Student: How does the starting antibody Fv sit on its target, the antitoxin Xre/MbcA/ParS-like toxin-binding domain-containing protein from Enterobacterales?

Target: MGLELDYIGDNAWNDLVKSFNEVYSNADVDILTEKMNGACDMAIVINGKIGLKGGLEWMKRKAKMLENIRPLDCLNDPELIKRLRQYLIELPC

Starting design: VH: QVQLVQSGAEVKKPGASVKVSCKASGYTFDDLFVNWVRQAPGQGLEWMGDINTISGYTQYDKKFQGRVTMTRDTSISTAYMELSRLRSDDTAVYYCARHIYDENGGRNKIVWGQGTTVTVSS VL: DIQMTQSPSFLSASVGDRVTITCRASQGIAFLLAWYQQKPEKAPKRLIYAASILDSGVPSRFSGSGSGTEFTLTISSLQPEDFATYYCQQILQKPLTFGQGTKLEIK

Tutor: Every structure and binding outcome here is predicted, not measured. Numbering runs sequentially along each chain rather than by an antibody scheme. HC and LC mark the binder's heavy and light chains, and unmarked residues are the target's.

LC Phe31, LC Leu32 and LC Leu92 cover a largely hydrophobic, helical patch that includes Leu16, Phe20, Val23 and Ile89. HC Leu32 lies against Trp58 and Leu91. In CDR-H3, HC Glu103 forms a salt bridge with Lys64, and HC Arg107 pairs with Asp6 and Glu90. This is our baseline until a variant beats it.

Student: Should I expect HC Tyr101→Trp to leave binding intact, or change it?

Tutor: Leave it intact, by prediction. The tyrosine in CDR-H3 touches Lys64 and Met65. Tryptophan keeps Met65 and trades Lys64 for Tyr87, Glu90, Leu91 and Pro92, while HC Arg107 loses Leu3. Wider contact brings no advantage, so tyrosine stays.

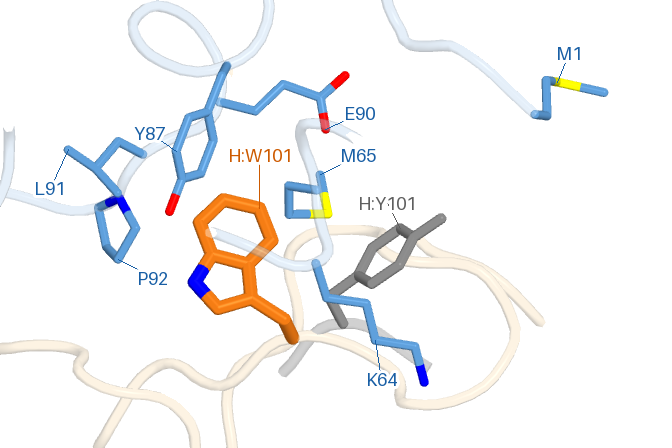
HC Tyr101→Trp, with the old side chain gray, the new one orange, and target residues including Lys64, Met65 and Tyr87 blue. Here and below, any dashes link polar atoms that lie close in one sampled model; the description keeps to bonds found in a majority of the models.

Student: Where does HC Asn52→Thr + LC Phe31→Trp stand relative to the baseline?

Tutor: Level with it in predicted binding. HC Asn52 only grazes Ile50 and Gly54, so little is lost when threonine makes no steady contact. In CDR-L1, tryptophan holds Leu16 and Ile89 but gives up Ile8 and Ala12. Neither change is kept.

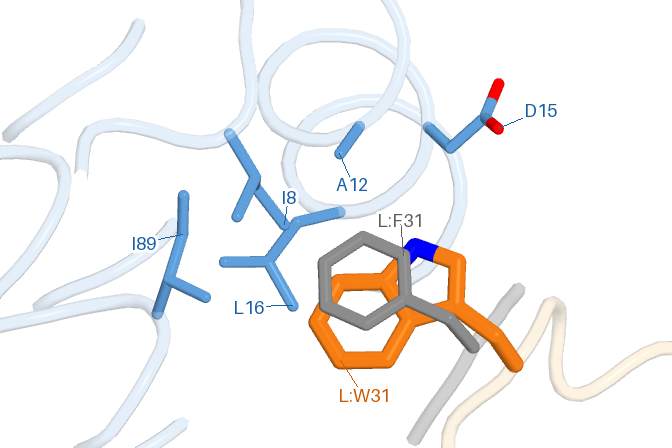
LC Phe31→Trp beside target Ile8, Ala12, Leu16 and Ile89.

Student: Verdict on LC Leu96→Gln?

Tutor: Neutral, as modelled, and not adopted. This CDR-L3 leucine rests on Cys93, whereas glutamine hydrogen-bonds to that residue's backbone. The bond may offset packing lost here and on the heavy chain.

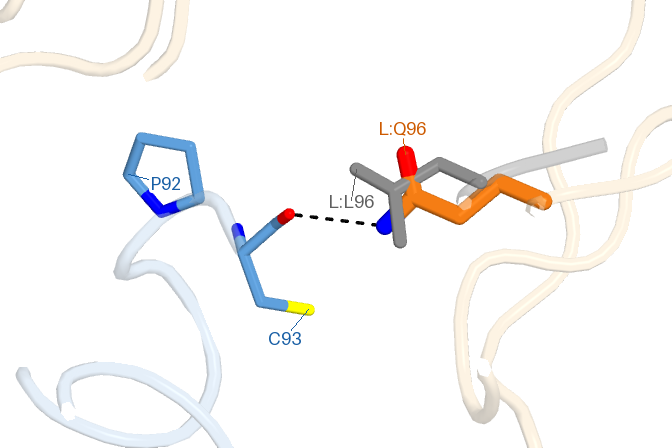
LC Leu96→Gln with target Pro92 and Cys93.

Student: Categorise LC Phe31→Tyr + LC Leu92→Ile: affinity-enhancing, affinity-reducing or affinity-neutral.

Tutor: Predicted affinity-reducing, so both are dropped. The original side chains span the hydrophobic patch from Ile8 to Val23, and the variant cannot be placed reliably. A buried hydroxyl or a branch closer to the backbone might fit poorly, but neither change can be blamed alone.

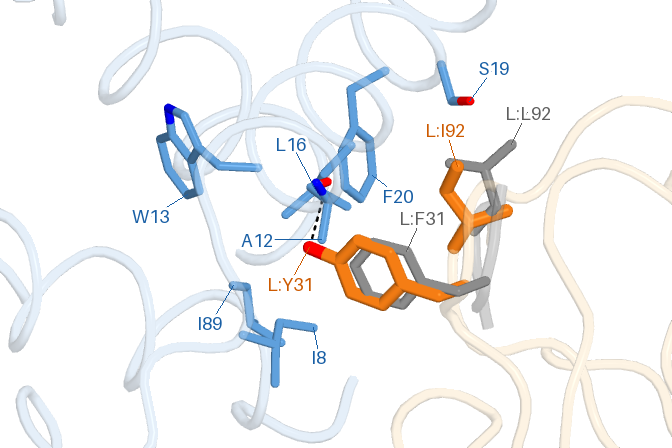
LC Phe31→Tyr + LC Leu92→Ile near target Ile8, Leu16, Phe20 and Ile89.

Student: Does LC Phe31→Glu leave binding unchanged?

Tutor: No, predicted binding falls sharply. Phenylalanine sits among Ile8, Ala12, Leu16 and Ile89. The variant has no dependable pose to inspect, but putting a charge in that nonpolar setting probably costs both packing and hydration. Phenylalanine stays.

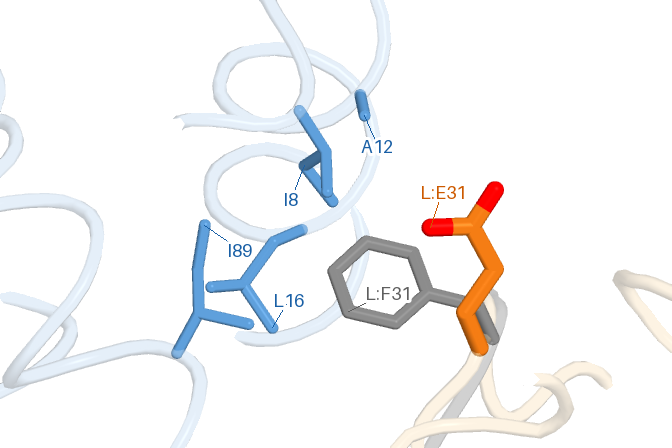
LC Phe31→Glu with target Ile8, Ala12, Leu16 and Ile89.

Student: Should I expect HC Phe29→Ser + LC Ala30→Val to preserve binding, or alter it?

Tutor: Preserve it, the prediction says. In CDR-H1, serine gives up the ring's contact with Lys64 but makes a backbone hydrogen bond to Arg61. Neighbouring HC Asp30 gains bonds to the backbone of Lys64 and Met65, perhaps compensating. LC Val30 touches Asp15 as alanine does. The baseline stands.

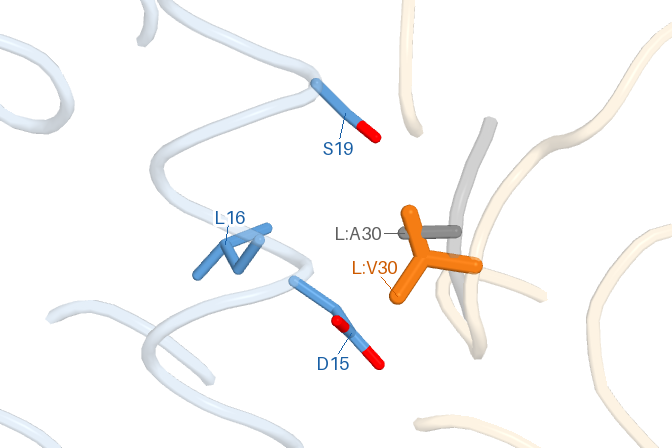
LC Ala30→Val beside target Asp15, Leu16 and Ser19.

Student: Where does HC Tyr57→Ile + HC Tyr101→Ile + LC Ile53→Arg stand against the baseline?

Tutor: Ahead in predicted binding, so it becomes the baseline. Two previously idle positions now engage: HC Ile57 in CDR-H2 leans on Lys53, and LC Arg53 in CDR-L2 lies against Ile8 while hydrogen-bonding to the backbone of Asp6. HC Ile101 keeps Met65 and exchanges Lys64 for Leu3 and Tyr87. The broader footprint may explain the gain, though no single change can claim it.

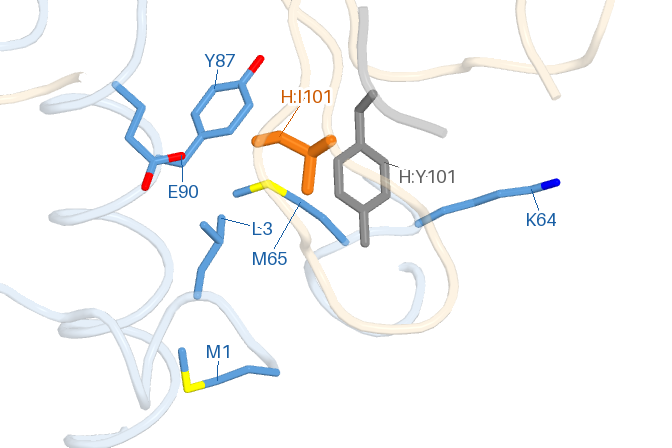
HC Tyr101→Ile among target Leu3, Lys64, Met65 and Tyr87.

Student: Verdict on LC Leu32→Trp?

Tutor: Strongly detrimental to predicted binding, and rejected. This CDR-L1 leucine fits against Leu16 and Phe20. With tryptophan, no trustworthy arrangement emerges. Both are hydrophobic, so the likely problem is too little room for the double ring.

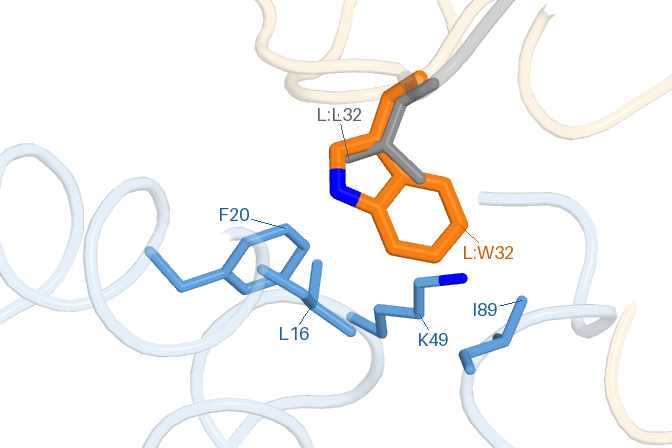
LC Leu32→Trp near target Leu16, Phe20, Lys49 and Ile89.

Student: How would you categorise the effect of LC Leu92→Phe on affinity?

Tutor: Affinity-enhancing, as computed. In the current baseline, this CDR-L3 leucine touches Ser19 and Phe20. Phenylalanine retains both, reaches Val23 and makes a backbone hydrogen bond to Tyr24, although LC Gln93 loses its hold on Val23. The flat ring seems to cover this helix face better. As the only change, it earns the credit and is carried forward.

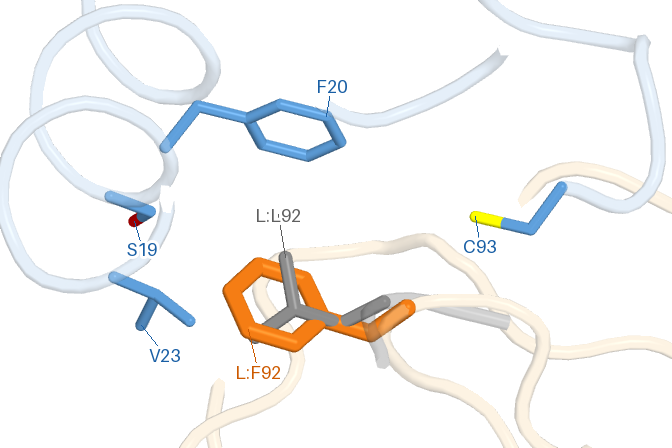
LC Leu92→Phe with target Ser19, Phe20 and Val23.

Student: Does HC Ile101→Tyr + LC Ala30→Ile leave binding unchanged?

Tutor: No, predicted binding goes up, and both enter the baseline. LC Ala30 only brushes Leu16 and Ser19, while the longer isoleucine packs against them, though LC Phe31 and LC Leu32 lose Leu16. The restored HC Tyr101 touches Leu3 and Met65 instead of Met65 and Tyr87. Filling space beside the helix plausibly helps, but the two contributions cannot be separated.

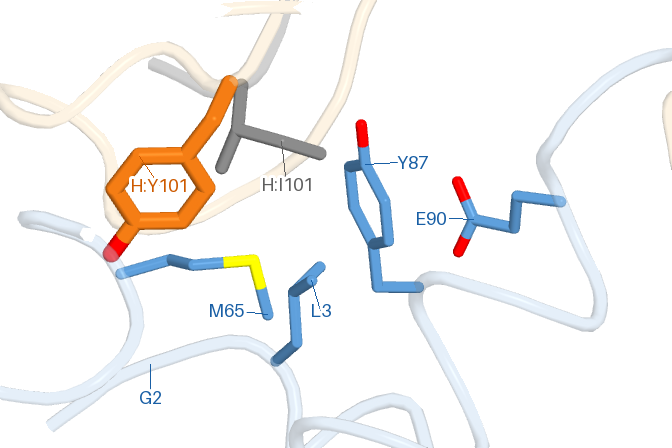
HC Ile101→Tyr beside target Leu3, Met65 and Tyr87.

Student: Should I expect HC Ser55→Ala + HC Gly105→Ile to leave binding intact, or shift it?

Tutor: Leave it intact, as modelled. HC position 55 in CDR-H2 skims Gly54 and Glu57 with either residue, and HC position 105 in CDR-H3 has no lasting contact either way. Added hydrophobicity appears to achieve little without a surface to meet. Neither is kept.

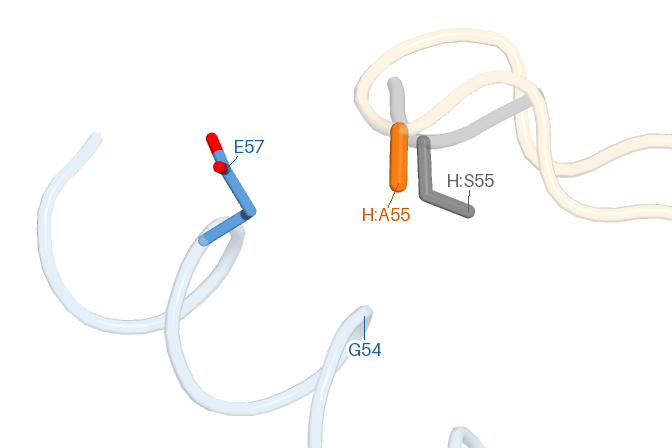
HC Ser55→Ala near target Gly54 and Glu57.

Student: Where does HC Asn108→Ser stand relative to the baseline?

Tutor: Level, by prediction. The CDR-H3 asparagine nestles against Leu3 and Glu90 and hydrogen-bonds to the latter. Serine keeps only the bond, suggesting that the packing is dispensable. Asparagine remains.

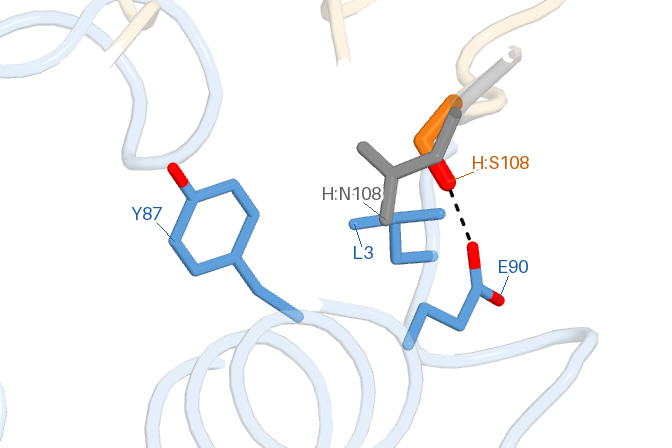
HC Asn108→Ser with target Leu3, Tyr87 and Glu90.

Student: Verdict on LC Arg53→Thr + LC Leu96→Ile?

Tutor: Neutral in the prediction, so the baseline holds. Threonine loses the bond to Asp6 and hardly reaches Ile8, while isoleucine leaves Pro92 and only grazes Cys93. A new salt bridge from LC Arg46 to Glu90 may compensate, but the contacts do not fully explain the tie.

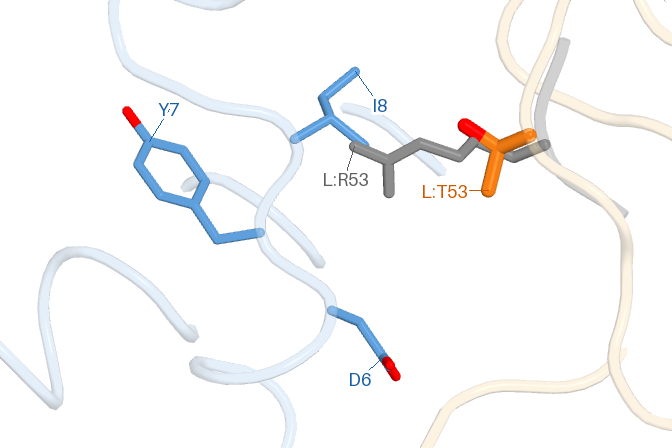
LC Arg53→Thr beside target Asp6, Tyr7 and Ile8.

Student: Categorise HC Leu32→Trp by its effect on affinity.

Tutor: Predicted affinity-reducing. This CDR-H1 leucine sits against Ile50, Trp58 and Leu91 in the baseline. Tryptophan keeps Leu91 and reaches Pro92 but abandons the other two. HC Phe33 also loses Leu91, and LC Ile91 loses Pro92. The bulkier ring apparently misses leucine's niche and disturbs its neighbours, so leucine stays.

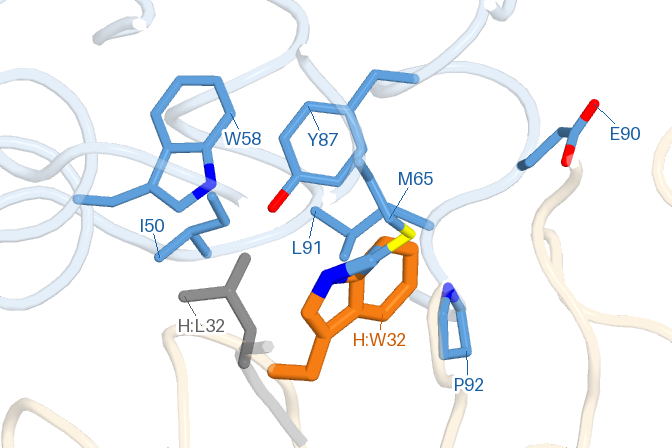
HC Leu32→Trp among target Ile50, Trp58, Leu91 and Pro92.

Student: Does HC Asn108→Leu + LC Gln93→Leu leave binding unchanged?

Tutor: Yes, essentially unchanged as computed. HC Leu108 adds packing with Tyr87 but loses the hydrogen bond to Glu90, while HC His99 gains one to that residue's backbone. LC Leu93 in CDR-L3 settles against Tyr24, which glutamine only brushes. The asparagine's bond thus looks replaceable too, but neither change is adopted.

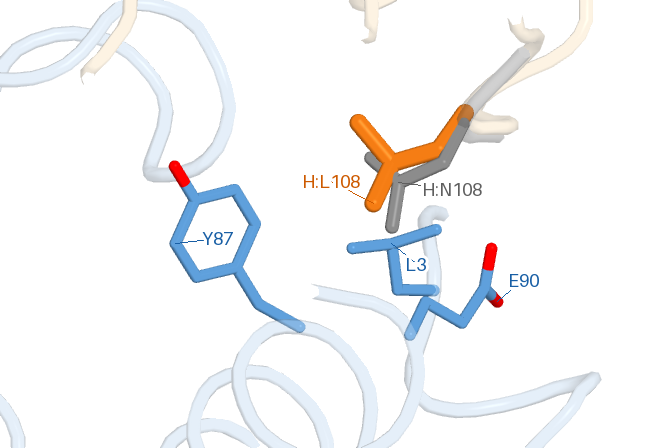
HC Asn108→Leu with target Leu3, Tyr87 and Glu90.

Student: Which design ranks best overall?

Tutor: The one carrying HC Tyr57→Ile + LC Ala30→Ile + LC Ile53→Arg + LC Leu92→Phe, with HC Tyr101 as at the start. Its modelled interface is confident, and its predicted binding is far better than the starting design's.

Final design: VH: QVQLVQSGAEVKKPGASVKVSCKASGYTFDDLFVNWVRQAPGQGLEWMGDINTISGITQYDKKFQGRVTMTRDTSISTAYMELSRLRSDDTAVYYCARHIYDENGGRNKIVWGQGTTVTVSS VL: DIQMTQSPSFLSASVGDRVTITCRASQGIIFLLAWYQQKPEKAPKRLIYAASRLDSGVPSRFSGSGSGTEFTLTISSLQPEDFATYYCQQIFQKPLTFGQGTKLEIK

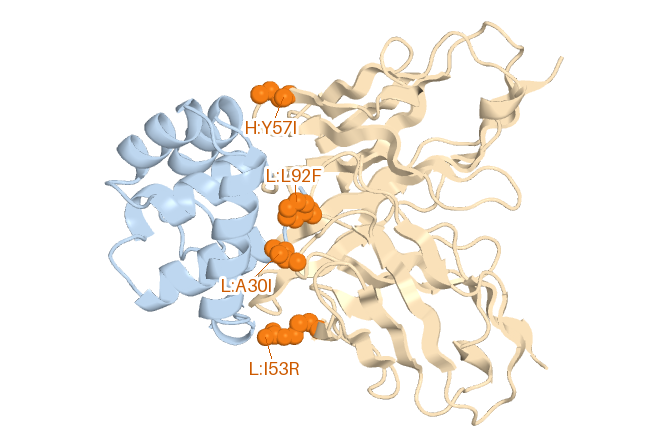
The whole final complex, with the target pale blue, the binder pale orange and side chains that differ from the start as orange spheres.

Student: What does this target want from a binder?

Tutor: The predictions favor hydrophobic side chains sized to their sites. On the light chain, that means phenylalanine at LC 92 against Phe20 and Val23, leucine at LC 32 against Phe20, and a nonpolar aromatic at LC 31 by Ile89. On the heavy chain, it means leucine at HC 32 against Ile50, Trp58 and Leu91.

LC Ile30, HC Ile57 and LC Arg53 extend the interface, though each is supported only in combination, and the arginine appears replaceable. CDR-H3 supplies salt bridges to Lys64 and Asp6, which no variant tests directly, and tolerates some variety at HC 101 and HC 108.

The predictions argue against glutamate at LC 31, tryptophan at position 32 of either chain, and the pairing of LC Tyr31 with LC Ile92.